# Stepwise changes to a minibinder against an NHL repeat-containing protein

The target was an NHL repeat-containing protein from Rotaria, possibly a single domain of it.

Target sequence: MGKGAKQGIVVAGGQEQSLTQLNKPEGVVVDQLGTVYVTDYGNHRIMRWPKGATQGSVIIGGNGYGAQSNQLSGPVGLSFDRHGNLYVTEFGNDRVQKFNIE

Starting binder sequence: MSERLQDKAEKFLNKLLKYDGKNARKLKKIGMKLLAEKPLSKKEKEFFIKRLKKIKKYASKEEKKDIEELIEYIKNQ

Co-folded model of the target and the binder:
């Protein structure tokens, strides 16, 4: 943590996720509560930071890249609808996926 | 847009992505705007409507009605 604080945090098993652990983030949305959602393109996952949080959590993906429903391949686009659903598009898959984020 | 129509928009976007892969990036961008109810430009409307009409030609009777409803929503946006 000391000398390497600017380089991000390397964690065993990927449990702790700071902003410096993102890999080529592509998209960002902020909800009405101030929660930040990020497409972590290079790590094939969607991250969420509640307002004021210093550490985020993986909410979608992080299960290797691929086309299975629990996988992403280069997530790019994020969008909320009025019903609280989050839509995700990916560079590597020709689909849009809908997630109910409650 | 009603929740029913939004579900159909998602379904038809995925169908377009399956069959028109050369336009996948543009379809994703325009489709995401549509699902978020963000305004589409005139050119974006024309592009998406044209592709919806192509899949309508081979759609079931029920799907044809749903596609027509989506087209009207996009036109009247």
């Amino acid at each position: 943590m000391g000398k390497g604080a600017k380089q991000g945090i390397v964690v065993a098993g990927g449990q702790e996720q700071s902003l410096t652990q993102l890999n080529k983030p592509e998209g960002v949305v902020v909800d009405q509560l101030g929660t930040v959602y990020v497409t972590d393109y290079g790590n094939h996952r969607i991250m969420r930071w509640p307002k004021g949080a210093t550490q985020g959590s993986v909410i979608i993906g992080g299960n290797g890249y691929g086309a299975q429903s629990n996988q992403l391949s280069g997530p790019v686009g994020l969008s909320f609808d009025r019903h609280g659903n989050l839509y995700v598009t990916e560079f590597g898959n020709d689909r849009v996926q809908k997630f109910n984020i409650e | 847009m009603s929740e029913r129509l939004q579900d159909k928009a998602e379904k038809f976007l995925n169908k377009l992505l399956k069959y028109d892969g050369k336009n996948a990036r543009k379809l994703k961008k325009i489709g995401m705007k549509l699902l978020a109810e963000k305004p589409l430009s005139k050119k974006e409307k024309e592009f998406f409507i044209k592709r919806l009409k192509k899949i309508k030609k081979y759609a079931s009777k029920e799907e044809k009605k749903d596609i027509e409803e989506l087209i009207e929503y996009i036109k009247n946006q």

All structures and binding outcomes here are computed predictions, with no experimental support.

## Step 1: E10I

Binder E10, in helix 1, packed against target Y87 and K98. With E10I, predicted binding deteriorated versus the starting design. Isoleucine touched the same residues, and binder Q6 gained hydrogen bonds to target D81 and Y87 in place of its packing on D81. The contacts did not explain the decline, though a β-branched side chain may have suited the helix poorly.

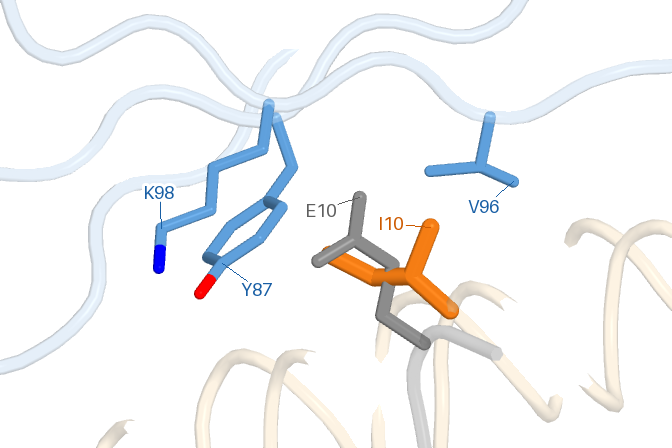
E10I beside target Y87, V96 and K98, with the old side chain gray, the new one orange and target residues blue. These views use one predicted model apiece and draw its polar contacts as dashes; only those that persist from model to model count as bonds in the text.

## Step 2: M1S and L13E

Binder M1 grazed target R82 and H83, while L13, in helix 1, rested on target V96. The M1S/L13E mutant showed greatly diminished predicted binding relative to the starting design. No reliable complex emerged. Placing a charge against nonpolar V96 was a plausible cause, although M1S may have contributed.

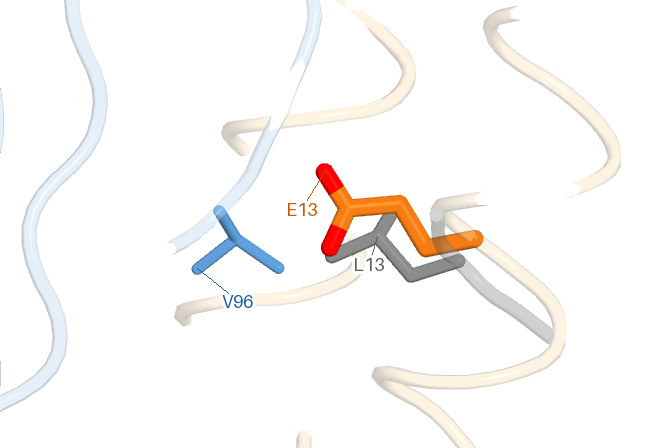
L13E near target V96, with the variant laid onto the earlier pose.

## Step 3: Q6L

Binder Q6, in helix 1, lay against target D81. The Q6L variant was expected to bind more tightly than the starting design and became the current lead. Leucine kept the same partner. It may have covered the nonpolar part of D81 at a lower desolvation cost than glutamine, while also favoring the helix.

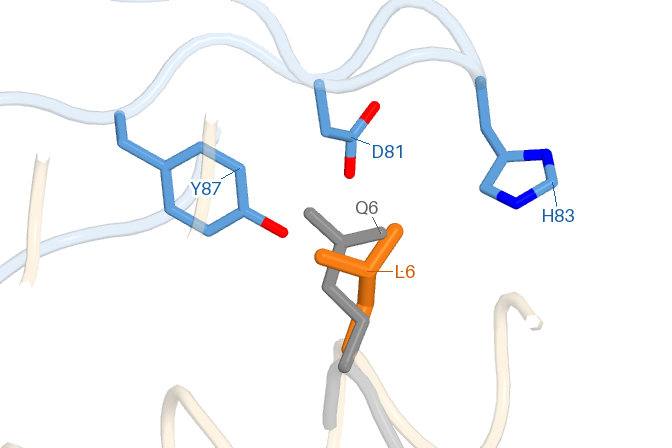
Q6L with target D81, H83 and Y87.

## Step 4: L17M and A24Q

Binder L17, in helix 1, packed on the target loop residues D94 and R95, and A24, in helix 2, only brushed D94. With L17M and A24Q, predicted binding deteriorated sharply versus the current lead. The binder could not be placed with confidence. Two longer, more flexible side chains may together have crowded this loop.

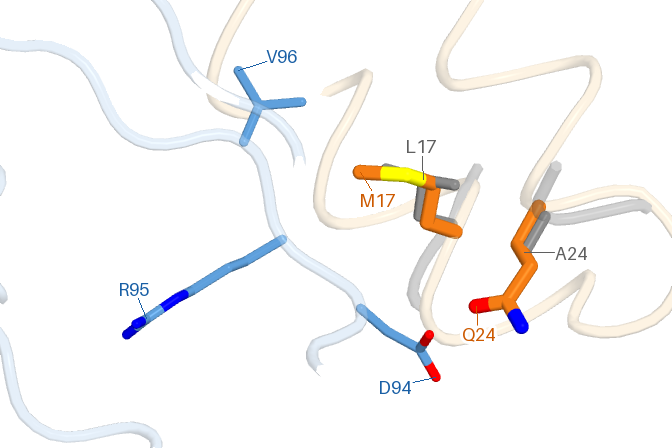
L17M and A24Q beside target D94, R95 and V96.

## Step 5: M32K and E37R

Binder M32, in helix 2, covered a target strand surface formed by G77, L78, S79, Y87, V88 and T89. Binder E37, in a loop, formed a salt bridge with target R82. In the M32K/E37R mutant, predicted binding was greatly diminished relative to the current lead. The binding mode became uncertain. Either change could have been responsible, since lysine brought charge to an uncharged patch and arginine would face a like charge.

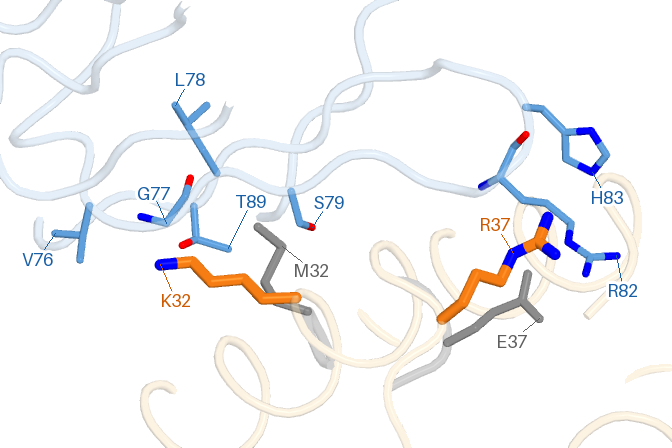
M32K and E37R near target G77, L78, S79, R82 and T89, with the variant laid onto the earlier pose.

## Step 6: L6F

Binder L6 packed against target D81. The L6F variant was expected to bind more weakly than the current lead. Phenylalanine reached target R82 and H83 as well as D81, so broader contact brought no benefit. The rigid ring may have fitted this polar edge less well than leucine.

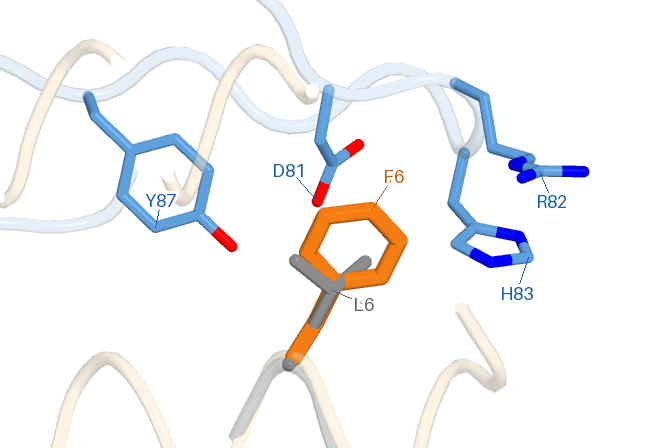
L6F with target D81, R82, H83 and Y87, with the old binder laid onto the new pose.

## Step 7: A24S and M32L

Binder A24 made marginal contact with target D94, and M32 spanned the target strands around S79 and Y87. With A24S and M32L, predicted binding improved over the current lead, and both changes were carried forward. S24 hydrogen-bonded to D94. L32 packed on target G77, S79, Y87 and T89, giving up L78 and V88 but adding a backbone hydrogen bond to S79. The small hydroxyl, the less flexible hydrophobic side chain or both could have produced the gain.

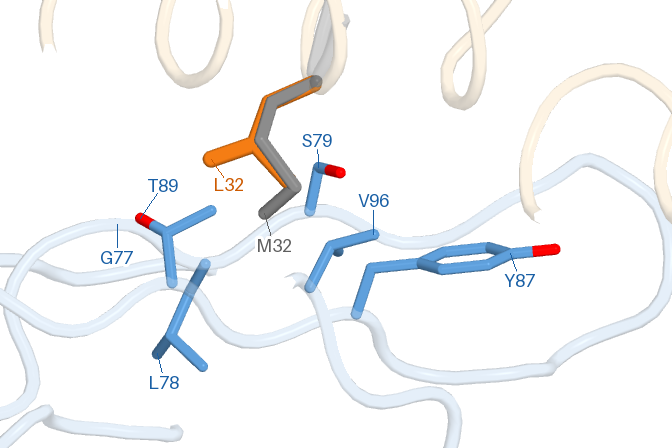
M32L among target G77, L78, S79, Y87 and T89, with the old binder laid onto the new pose.

## Step 8: L32M and E37W

Binder L32 occupied the strand patch and hydrogen-bonded to target S79 through its backbone, while E37 paired with target R82. The L32M/E37W mutant had greatly diminished predicted binding relative to the current lead. Methionine regained target L78 but lost the hydrogen bond, and tryptophan merely leaned on R82. Because earlier leads had accommodated methionine, losing the salt bridge was a likely contributor.

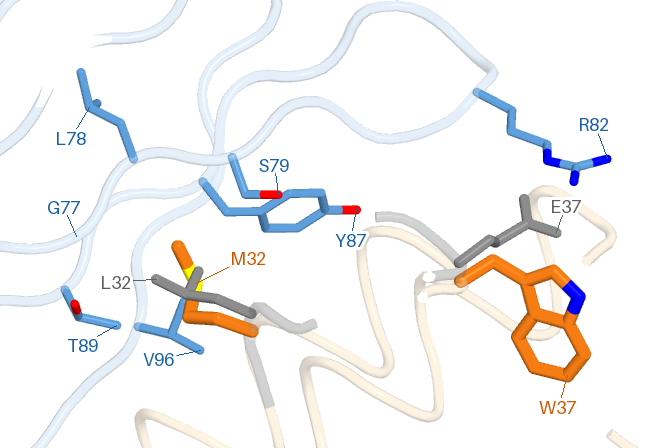
L32M and E37W with target G77, L78, S79, R82, Y87 and T89.

## Step 9: E3R and L32V

Binder E3, early in helix 1, rested on target H83, and L32 packed on target G77, S79, Y87 and T89. The E3R/L32V variant was expected to bind far more weakly than the current lead. It yielded no dependable model of the complex. Valine may have been too short for the patch, or arginine unwelcome near H83 and target R82.

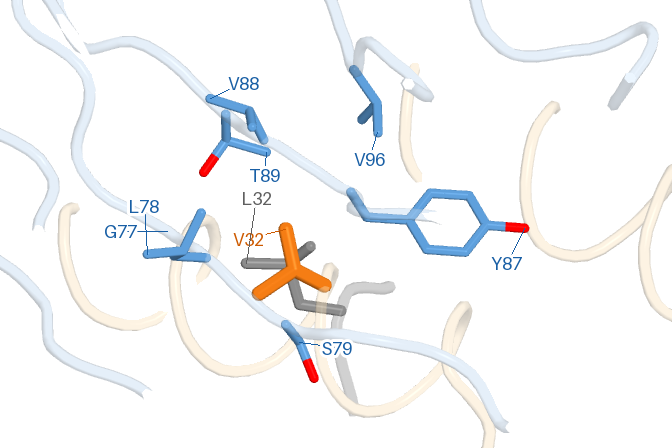
L32V near target G77, S79, Y87 and T89.

## Step 10: E10L and A36G

Binder E10 lay on target Y87 and K98, while A36, in helix 2, skimmed target S79, F80 and D81. With E10L and A36G, predicted binding improved, and this variant replaced the current lead. L10 added target V96 to its partners, G36 lightly touched S79 and F80, and the backbone of binder M1 gained a hydrogen bond to target H83. Leucine may have bridged Y87 and V96 as isoleucine had not, or glycine may have let helix 2 settle closer. The two effects were not separated.

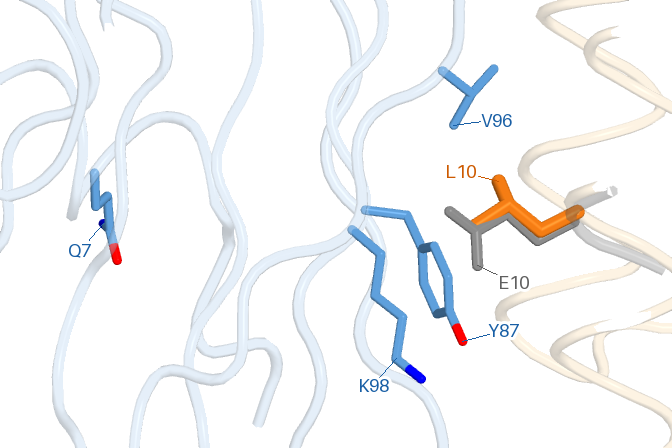
E10L with target Q7, Y87, V96 and K98.

## Step 11: L17Q and L35M

Binder L17 packed on target D94 and R95, and L35, in helix 2, on target Y87. In the L17Q/L35M mutant, predicted binding was greatly diminished relative to the current lead. No convincing placement was found. Replacing two leucines with more flexible residues, one of them polar, may have loosened the packing of both helices on the target.

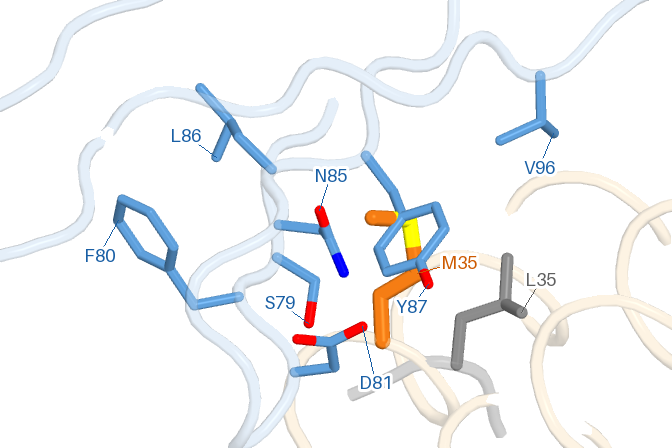
L35M near target S79, F80, D81 and Y87, with the variant laid onto the earlier pose.

## Step 12: L13T and K28A

Binder L13 rested on target V96. Binder K28, in helix 2, packed on target T89, hydrogen-bonded to the backbone of E90 and N93, and formed a salt bridge with D94. The L13T/K28A variant was expected to bind more weakly than the current lead. Threonine scarcely reached V96, and alanine kept only T89. New packing of binder S24 on D94 and binder R25 on target F91 apparently did not offset these losses.

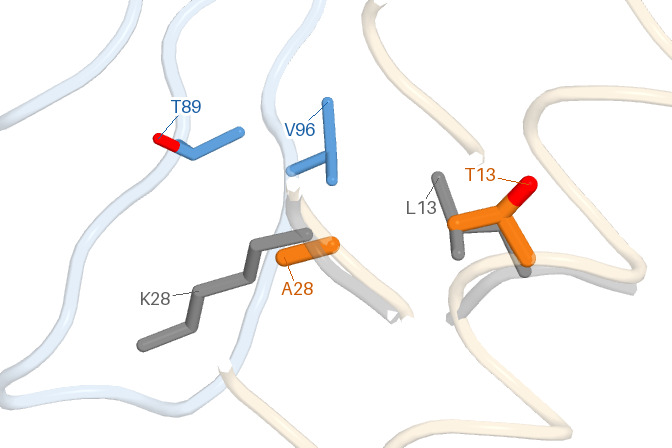
K28A and L13T with target T89 and V96, with the old binder laid onto the new pose.

## Step 13: S24R and G36T

Binder S24 hydrogen-bonded to target D94, and G36 sat lightly against target S79 and F80. With S24R and G36T, predicted binding deteriorated versus the current lead. Arginine packed on D94 and formed a salt bridge with it, and threonine pressed on S79 and F80. Binder L32, however, lost a contact with target L78 that it made in the current lead. Added bulk at either site may have shifted helix 2.

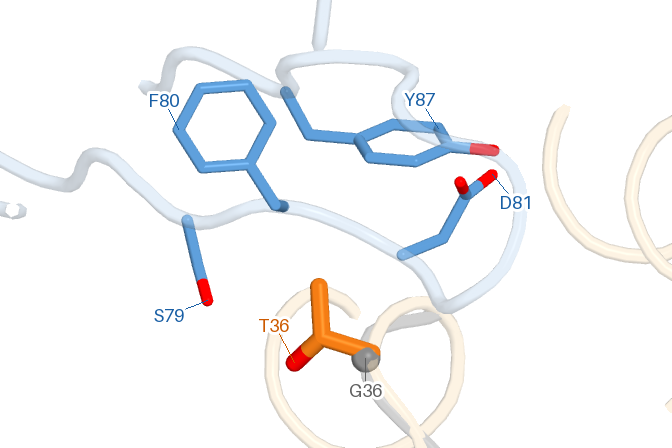
G36T with target S79, F80, D81 and Y87, with the old binder laid onto the new pose.

## Step 14: S2Y and L17M

Binder S2, near the N-terminus, grazed target H83, and L17 lay against target D94 and R95. The S2Y/L17M mutant showed diminished predicted binding relative to the current lead. Methionine kept both partners, and tyrosine packed on target R82. Binder M1 lost its hydrogen bond to H83, and binder L10 lost target Y87. Binder E37 hydrogen-bonded to the R82 backbone but also came against the like-charged target D81. This rearrangement may have caused the decline. The retained pose suggested that L17M alone did not explain step 4.

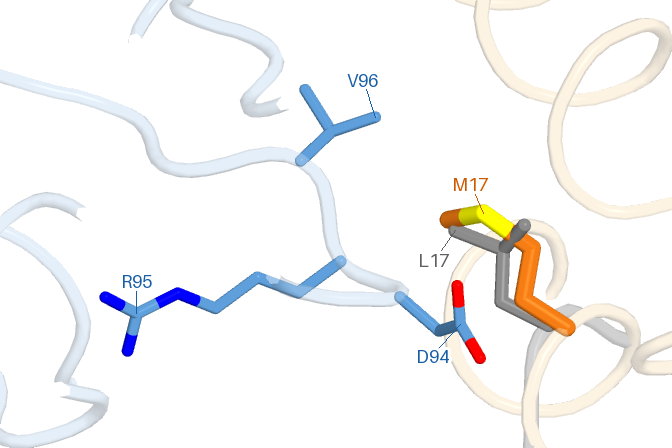
L17M with target D94, R95 and V96, with the old binder laid onto the new pose.

## Step 15: L6T and K15F

Binder L6 packed on target D81, whereas K15, also in helix 1, had no consistent target contact. The L6T/K15F variant was expected to bind far more weakly than the current lead. Its position on the target was unresolved. Short, β-branched threonine may have weakened both the contact and the helix, though an indirect effect of K15F remained possible.

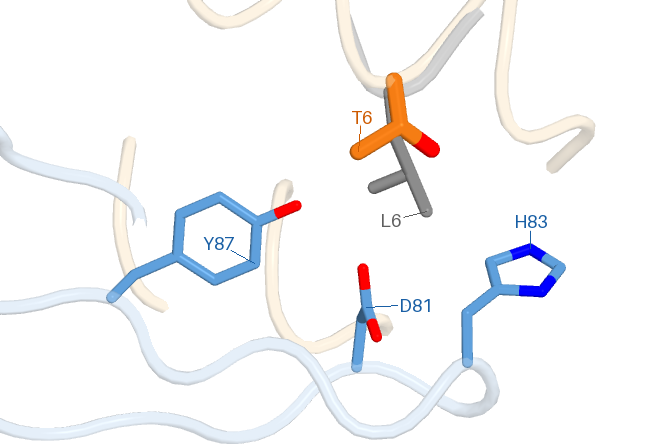
L6T near target D81, H83 and Y87.

## Step 16: D7E and K28Q

Binder D7, in helix 1, formed a salt bridge with target K98, and K28 engaged target T89, E90, N93 and D94. With D7E and K28Q, predicted binding deteriorated sharply versus the current lead. Glutamate hardly touched K98, despite retaining the charge. Glutamine kept T89 and the E90 backbone but lost N93 and D94. Losing two salt bridges probably outweighed the added packing of binder R25 on target F91.

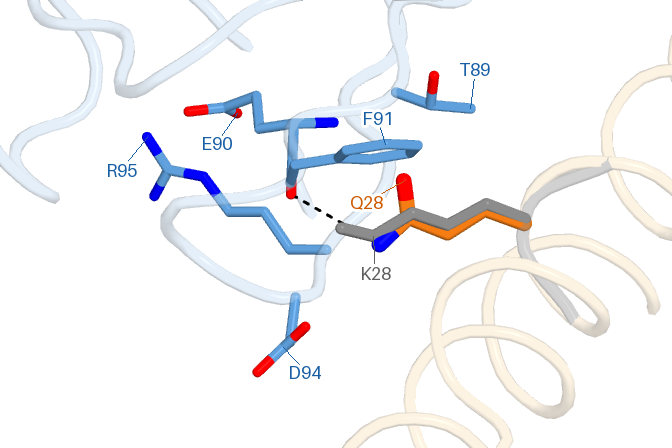
K28Q with target T89, E90, F91, D94 and R95, with the old binder laid onto the new pose.

## Step 17: E3S and L13Y

Binder E3 packed on target H83 and hydrogen-bonded to target N85, while L13 covered target V96. In the E3S/L13Y mutant, predicted binding was greatly diminished relative to the current lead. Serine lost N85 and only brushed H83, and tyrosine still packed on V96. The lost anchor, a poorly fitting ring or both may have been responsible.

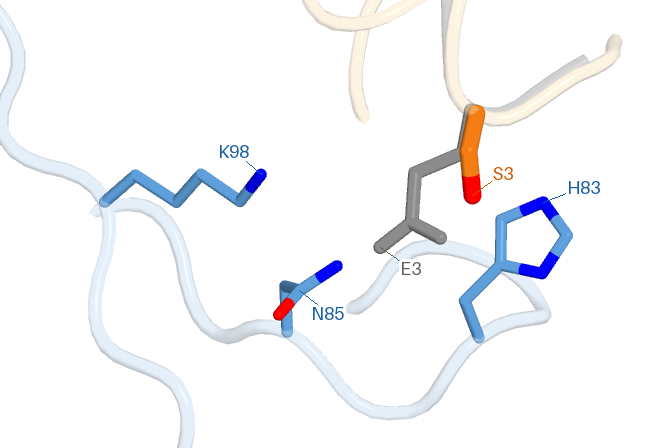
E3S with target H83, N85 and K98.

## Final design

The best design came from step 10 and carried Q6L, E10L, A24S, M32L and A36G. It had a confidently modelled interface and was predicted to bind far better than the starting design.

Final binder sequence: MSERLLDKALKFLNKLLKYDGKNSRKLKKIGLKLLGEKPLSKKEKEFFIKRLKKIKKYASKEEKKDIEELIEYIKNQ

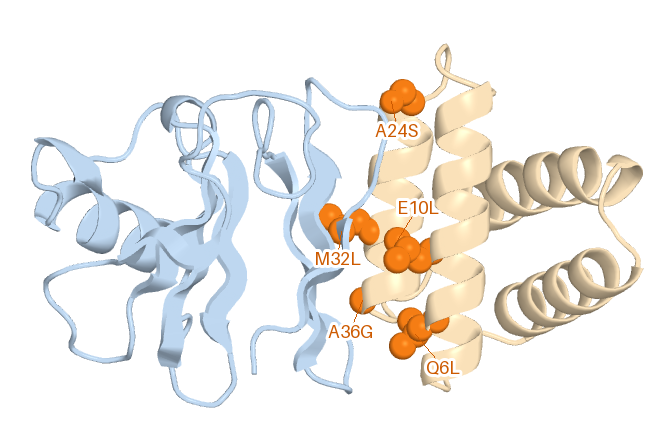
The final complex, with the target pale blue, the binder pale orange and side chains that differ from the start as orange spheres.

## What the predictions favored

The predictions favored a leucine-rich binder face over the target's strands. Binder L10, L32 and L35 converged on target Y87, with L32 also covering G77, L78, S79 and T89. Binder L10 and L13 covered target V96, L6 lay on target D81, and L17 on target D94 and R95.

Polar anchors surrounded this face. Binder K28 paired with target D94 and the backbone of E90 and N93, binder D7 with target K98, and binder E37 with target R82. Binder E3 engaged target H83 and N85, and binder N14 hydrogen-bonded to the target V96 backbone. Small residues were favored at binder positions 24 and 36, with serine bonding to D94 and glycine lying near S79 and F80.

The predictions disfavored charge at binder positions 13 and 32, β-branched or aromatic replacements for the leucines, added bulk at 24 and 36, and loss of the salt bridges. Only positions 6 and 10 were changed singly, so the other preferences rested on paired changes or on modelled contacts alone.